# Designing a nanobody against general stress protein 14

The target is general stress protein 14 from Bacillota.

Target sequence: MNHLIIFAHPNQKSFGKGIVDTLVKASKEKRANVNVRDLYEIKFDSILKPDDFVAFQSGKIPEDIATEQEHIKWADIITFVYPVWWASFPAILKGYVDRVFSYGFAYEYVDGAPNGLLKGKKALLFSTTGTPNEIYSANGTHNSMKQTVDQGIFNFSGIEEVNHTFFGAVPYVTDEIREDYLKEVSKIVKEIL

Starting nanobody, numbered sequentially rather than by an antibody scheme: EVQLVESGGGLVQAGGSLRLSCAASGFTVSVGIMYWYRQAPGKEREWVAAITRSGSTSYADSVKGRFTISRDNSKNTVYLQMNSLKPEDTAVYYCNVKLIFAPNWRLSYWGQGTQVTVSS

Predicted complex (target, then binder):
């Protein structure tokens, strides 16, 4: 099993980094190959630009995009770890999707209908919020994020199995609860590997 | 600059065959969705055939089994092989490409067309 982890947090001491470390440890215990792409650390260029467009229409793929696409091709499981900012991805992670999940790689059109190209892969999402889970569940924000991310990005790209875990109130809960969150991360990833 | 130039049209007897060519420049034919459309006098332009980036092909019901779209990447050219031609196939045939850059962002380019006339 090849496990690609896309991590998007500017702080190396964040709870999100704790999730990534837990994923790496649990994946290695299951004898999976692990690759972590820390978008802030590699300073991923997150803006889709006209030069990308020119390259694509000439049958070329910019080198940084091609590198990330090779990691995605290699992966059986793709995991995103990120804080929820403004009810969505941090900008750098959205830009990763914009540039890397390109036409002809992640999706195409057949008879005018979209056709996902990443079939057979599985996705895990571990997102963290300051807002408690009961608030986002009750006001429909969790459902909106599943519609826009799980369905709008992953299902659209052909990834049918998506497991989205929300960890709420992260800065406000006790250390014991944060440890329980990490145990949940380990349990979830070990069930899929 | 994106350009599409059709050729191979002409006059042919019913039951005959023609092969249309669409030579492309300014983009690589294999990265776009390539289409053939046709327009008979006094009628709306109608879709005929398509070939996708992955090479998947599709056809309008009126031409299915008689027409074949293909491409030759070495010549950056798309073809329409038209067999068992009928007078109803008489039209100006247009090559079209859709270059897709994001799910809701695409550009469309047209050739100037080539006349096909099928006599009875």
């Amino acid at each position: 099993m090849n496990h690609l982890i896309i991590f998007a947090h500017p702080n190396q001491k964040s709870f999100g980094k704790g999730i990534v470390d837990t994923l790496v440890k649990a994946s290695k215990e299951k004898r999976a190959n692990v690759n972590v792409r820390d978008l802030y650390e590699i300073k991923f260029d997150s803006i889709l630009k006209p030069d990308d467009f020119v390259a694509f229409q000439s049958g070329k793929i910019p080198e940084d995009i091609a590198t990330e696409q090779e990691h995605i091709k290699w992966a059986d499981i793709i995991t995103f770890v990120y804080p929820v900012w403004w009810a969505s991805f941090p900008a750098i992670l959205k830009g990763y999707v914009d540039r890397v999940f390109s036409y002809g790689f992640a999706y195409e059109y057949v008879d005018g209908a979209p056709n996902g190209l990443l079939k057979g892969k599985k996705a895990l999402l571990f997102s963290t919020t300051g807002t408690p889970n009961e608030i986002y569940s009750a006001n429909g924000t969790h459902n909106s994020m599943k519609q826009t991310v799980d369905q709008g990005i992953f299902n659209f790209s052909g990834i049918e199995e998506v497991n989205h875990t929300f960890f709420g109130a992260v800065p406000y809960v006790t250390d014991e609860i944060r440890e329980d969150y990490l145990k949940e991360v380990s349990k979830i990833v070990k069930e899929i590997l | 600059e994106v350009q599409l130039v059709e050729s191979g049209g002409g006059l042919v007897q019913a039951g005959g065959s023609l092969r249309l060519s669409c030579a492309a420049s300014g983009f690589t034919v294999s990265v776009g969705i390539m289409y053939w459309y046709r327009q008979a006098p006094g009628k709306e332009r109608e879709w005929v055939a398509a070939i996708t980036r992955s090479g998947s092909t599709s056809y309008a019901d009126s031409v299915k089994g008689r027409f074949t779209i293909s491409r030759d990447n070495s010549k950056n050219t798309v073809y329409l092989q038209m067999n068992s031609l009928k007078p109803e196939d008489t039209a100006v045939y247009y090559c079209n490409v859709k270059l897709i850059f994001a799910p809701n962002w695409r550009l469309s380019y047209w050739g100037q067309g080539t006349q096909v006339t099928v006599s009875s």

Every structure and binding effect here is computed; none is measured.

## CDR3 and CDR2 at target Q57 and D111

Problem: Is L to Y at binder position 99 expected to increase affinity?

Solution: No, a large decrease is expected. L99, in CDR3, rests against target Q57, whereas the tyrosine variant cannot be placed reliably. The larger ring may not fit.

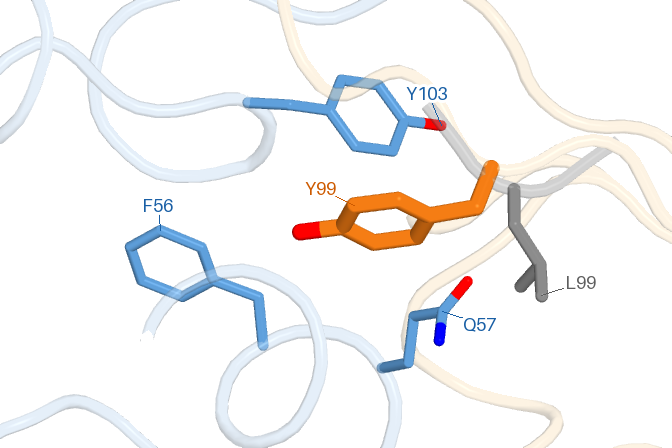
L to Y at position 99 near target F56, Q57 and Y103, with the old side chain gray, the new one orange and target residues blue. The close-ups each come from a single predicted structure, whose polar contacts are dashed; the text goes by what most predictions agree on, which may be fewer bonds.

Problem: With S to V at binder position 58, does the variant retain, exceed or fall short of the starting design's binding?

Solution: It is predicted to fall short. This CDR2 serine hydrogen-bonds to target D111. Valine leaves the binding geometry uncertain, perhaps because a purely nonpolar side chain makes a poor neighbor for a carboxylate.

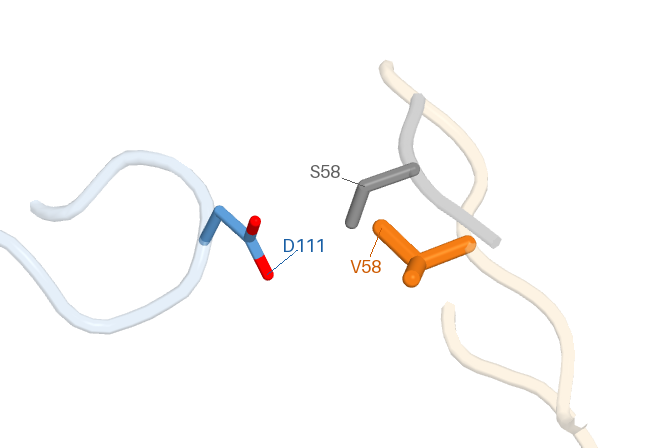
S to V at binder position 58, beside target D111.

Problem: Should L to H at position 99 be avoided?

Solution: Yes, predicted binding drops sharply. Leucine's contact with target Q57 again gives way to an unresolved arrangement. Histidine and tyrosine are both rings bearing polar groups, which this spot seems to tolerate poorly.

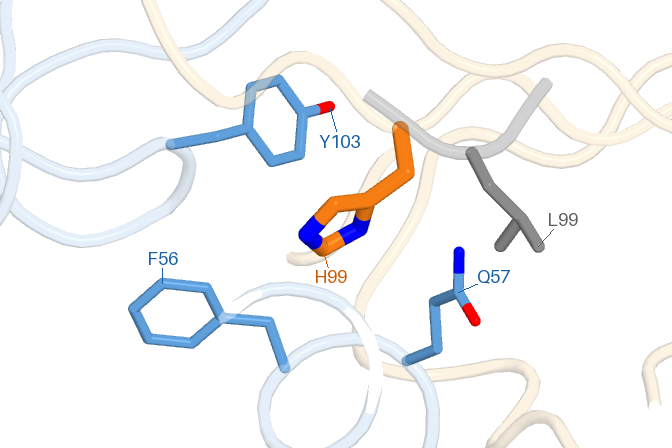
L to H at position 99, near target F56, Q57 and Y103.

## The target helix from F53 to S58

Problem: Suppose the starting design acquires T to V at position 28. Which way does binding move?

Solution: Upward, by prediction, and the substitution is carried forward. This CDR1 position keeps its backbone hydrogen bond with target Q57, while a hydrogen bond to the backbone of target S58 becomes a packing contact. Valine has threonine's shape without the hydroxyl, so it may fill the space at a lower cost in shedding water.

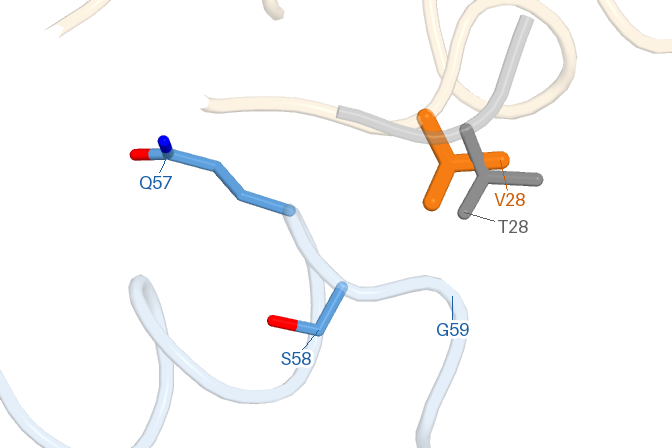
T to V at position 28, with target Q57, S58 and G59.

Problem: True or false: with W to F at position 105, the variant binds less tightly than the best design so far.

Solution: False; it is predicted to bind more tightly, and F105 stays. Both rings lie against target F53, so the contacts alone do not explain the gain. The smaller ring may settle more easily.

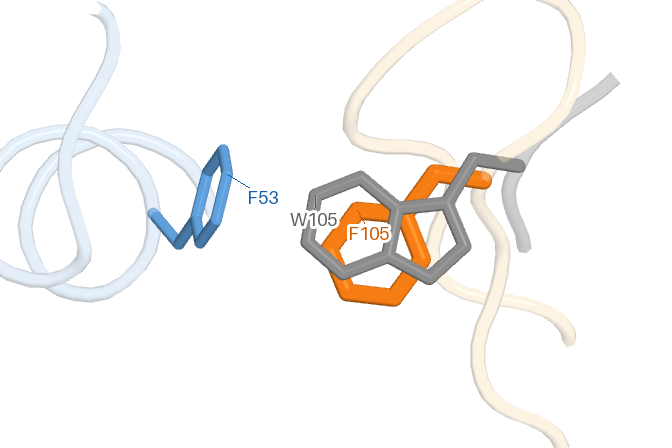
W to F at position 105, beside target F53.

## CDR2 and CDR3 around the target's aromatic surface

Problem: Is A to I at position 102 expected to raise affinity over the best design so far, which carries V28 and F105?

Solution: No, a decrease is expected. Alanine only grazes target Y107, while isoleucine reaches target L48. Binder F101 gains contacts with target F56 and Y103, but binder P103 loses its backbone hydrogen bond to target Y109. The added bulk probably shifts CDR3, so extra contacts need not mean a better fit.

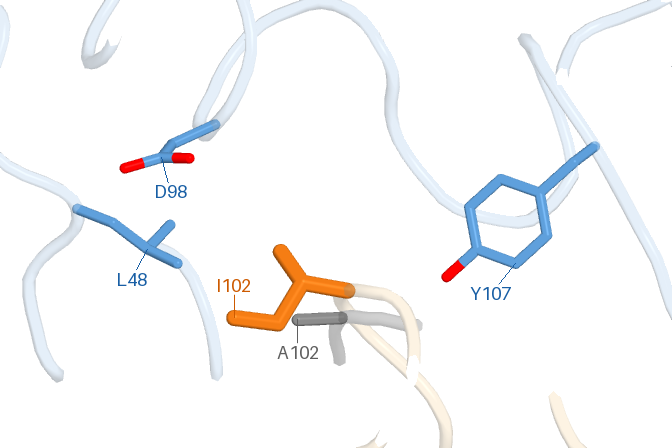
A to I at position 102, among target L48, D98 and Y107.

Problem: Combine T to N at position 52, S to P at position 54 and I to M at position 100. Does binding match, exceed or fall short of the best design so far?

Solution: Modelled binding falls short. N52 turns glancing contacts into a hydrogen bond to the backbone of target Y109, and M100 meets target Y103 and Y109 as isoleucine does. Proline, however, gives up serine's hydrogen bond to target E108. Despite new packing elsewhere, binder G26 and P103 also lose backbone hydrogen bonds. No single substitution can be blamed.

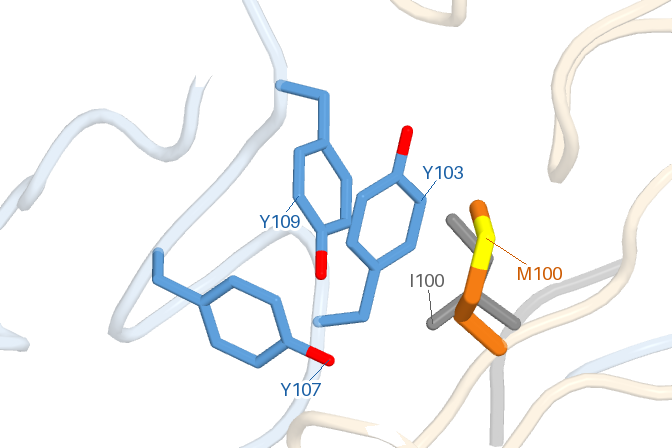
I to M at position 100, with target Y103, Y107 and Y109.

Problem: Should S to T at binder position 58 be avoided?

Solution: Not necessarily; it is predicted to be neutral, and serine stays. Threonine touches target D111 without serine's hydrogen bond, so that bond looks dispensable. Since the similarly shaped valine fares worse, polarity may be what matters.

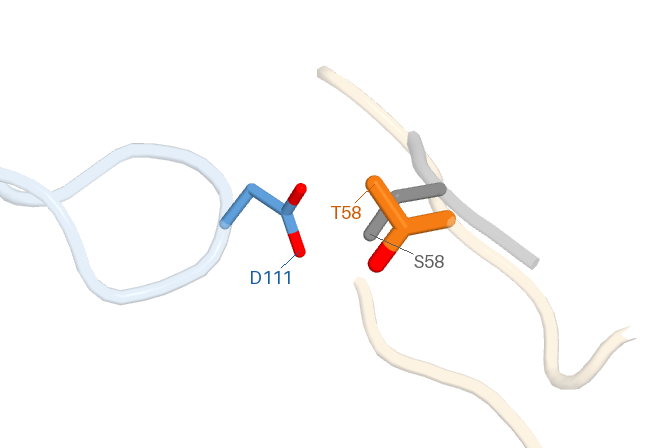
S to T at binder position 58, beside target D111.

Problem: If the best design so far acquires R to N at position 53, where does binding go?

Solution: Probably nowhere; the prediction is flat, and R53 remains. Arginine lies against target Y103 and G104 and hydrogen-bonds to the Y103 backbone. Asparagine still touches and hydrogen-bonds to that tyrosine, while binder T52 gains contact with target V110, plausibly an even trade.

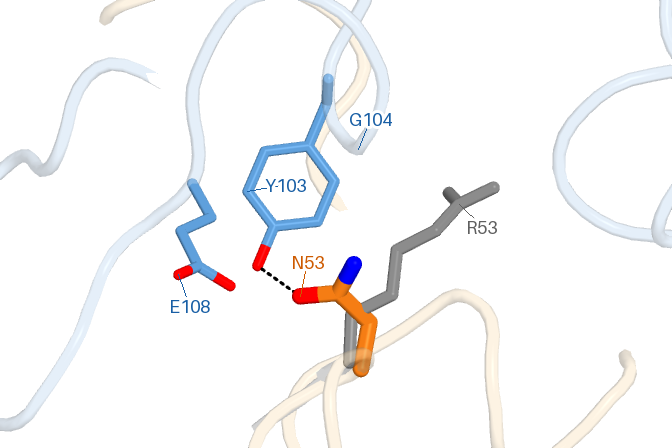
R to N at position 53, near target Y103, G104 and E108.

Problem: True or false: combining S to N at position 54, I to V at position 100 and A to R at position 102 weakens binding.

Solution: True, computed binding is far weaker. N54 keeps the hydrogen bond to target E108, and V100 still meets target Y103 and Y109. R102 reaches the backbone of target D98, and contacts rearrange: binder V31 and F101 gain some, but R53 loses its packing with target Y103, and binder P103 its bond to target Y109. A long, charged residue at 102 is a plausible cause, though it is not tested alone.

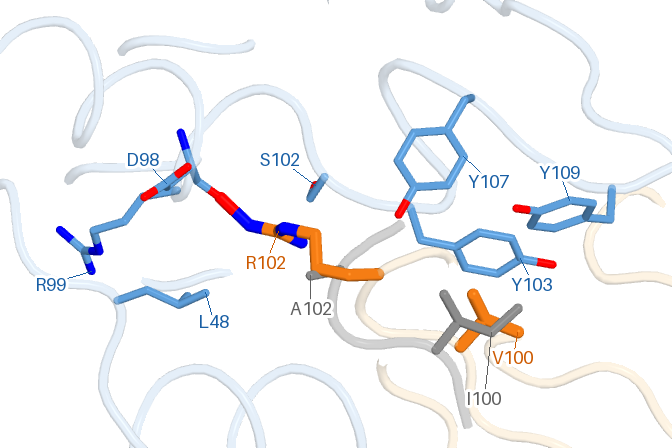
I to V at position 100 and A to R at position 102, with target residues including D98, Y103, Y107 and Y109.

Problem: Is I to S at position 100 expected to increase affinity?

Solution: No, a large decrease is expected. Isoleucine nestles against target Y103 and Y109, and with serine no dependable complex emerges. A small polar side chain presumably cannot cover those rings.

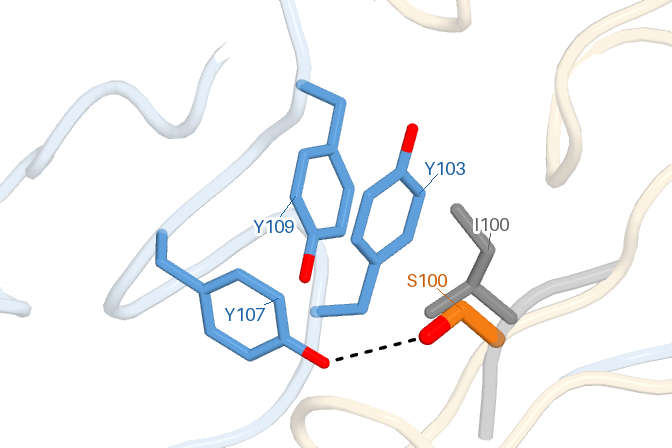
I to S at position 100, with target Y103, Y107 and Y109.

Problem: Take T to N at position 52, K to E at position 98 and F to Y at position 101. Does this variant retain, exceed or fall short of the binding of the best design so far?

Solution: It is predicted to exceed it, and all three substitutions are carried forward. N52 again replaces light contact with a hydrogen bond to the backbone of target Y109. Y101 preserves the ring contact with target F53 and adds a hydrogen bond to target Q57. Neither residue at binder position 98 touches the target consistently. The new bonds may explain the gain, but the credit cannot be divided.

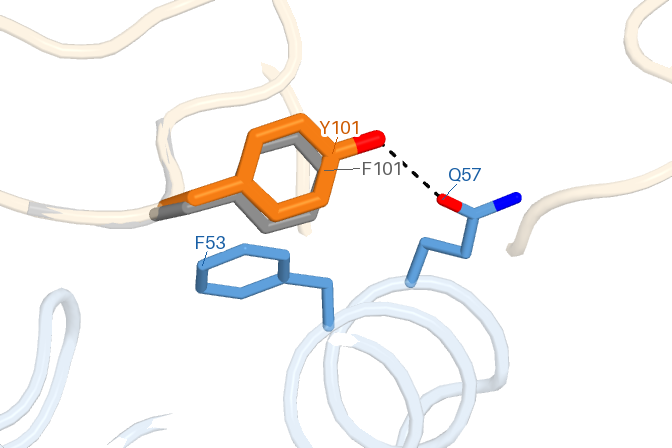
F to Y at position 101, with target F53 and Q57.

Problem: Should I to V at position 100 be avoided in this updated design?

Solution: Not necessarily; predicted binding is about the same, and I100 stays. Valine preserves the contacts with target Y103 and Y109. Set beside serine, this suggests that hydrophobic character matters more than one extra carbon.

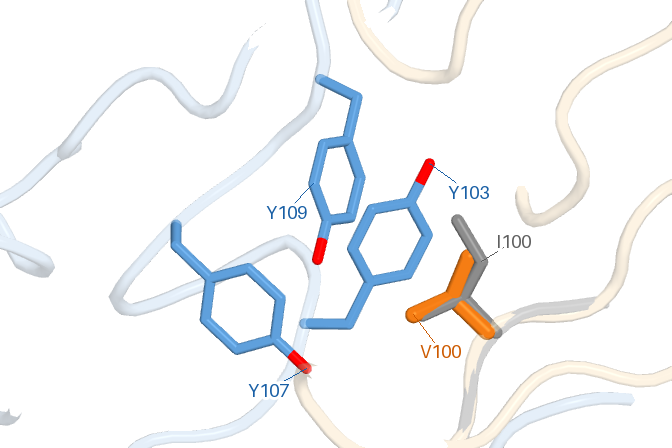
I to V at position 100, with target Y103, Y107 and Y109.

Problem: Imagine the best design so far with S to T at position 58, L to F at position 99 and A to I at position 102. Which way does binding move?

Solution: Downward, by prediction. T58 loses steady contact with target D111, F99 still meets target Q57, and I102 engages target L48, D98 and Y107. Binder Y101 gains contacts, but G26, R53 and S54 lose their respective links to target Q57, G104 and E108. CDR3 may be gaining at the other loops' expense.

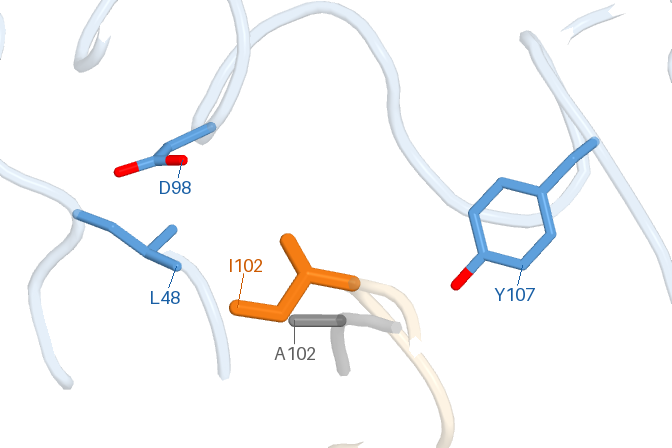
A to I at position 102, among target L48, D98 and Y107.

Problem: True or false: with L to F at position 99, I to V at position 100 and A to I at position 102, the variant binds less tightly than the best design so far.

Solution: True, weaker binding is predicted. F99 stays against target Q57, V100 adds target Y107, and I102 presses on target L48, which alanine only brushes. Binder V31 and Y101 gain packing, yet G26 and N52 lose hydrogen bonds and R53 leaves target G104. This echoes I102 alone, although F99 may contribute.

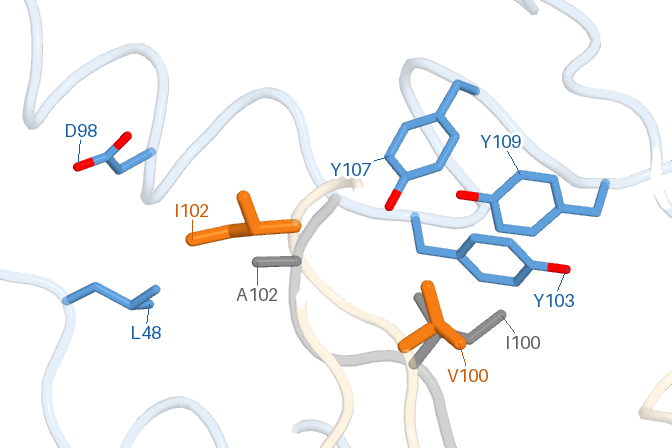
I to V at position 100 and A to I at position 102, with target L48, D98, Y103, Y107 and Y109.

## The whole interface

The best design overall carries V28, N52, E98, Y101 and F105, and is predicted to bind far better than the start, with a confidently modelled interface.

Final sequence: EVQLVESGGGLVQAGGSLRLSCAASGFVVSVGIMYWYRQAPGKEREWVAAINRSGSTSYADSVKGRFTISRDNSKNTVYLQMNSLKPEDTAVYYCNVELIYAPNFRLSYWGQGTQVTVSS

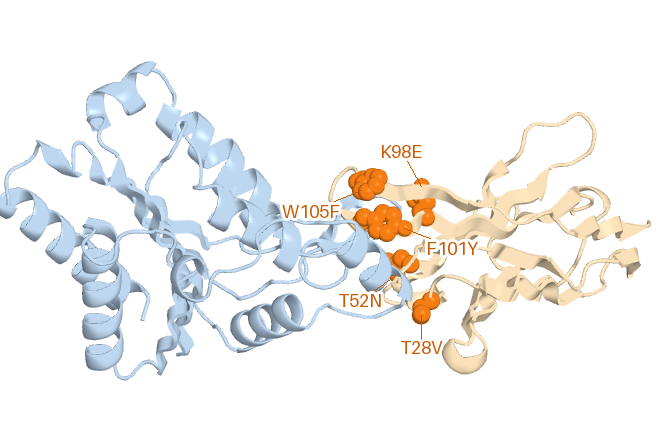
The final complex, with the target pale blue, the binder pale orange and side chains that differ from the start as orange spheres.

The predictions favor a largely hydrophobic CDR3: leucine at 99 against target Q57, isoleucine or valine at 100 against target Y103 and Y109, and phenylalanine at 105 against target F53. Binder P103, never varied, rests on target Y107 and F156. In CDR1, they favor valine at 28 beside target S58.

Polar partners complete the site. Binder N52 and Y101, favored as a set with E98, hydrogen-bond to target Y109 and Q57, and binder S54 bonds to target E108. Binder position 53 accepts arginine or asparagine, and 58 serine or threonine.

The predictions disfavor tyrosine or histidine at 99, serine at 100, valine at 58, and bulk in place of alanine at 102, where new contacts repeatedly come with the loss of existing ones.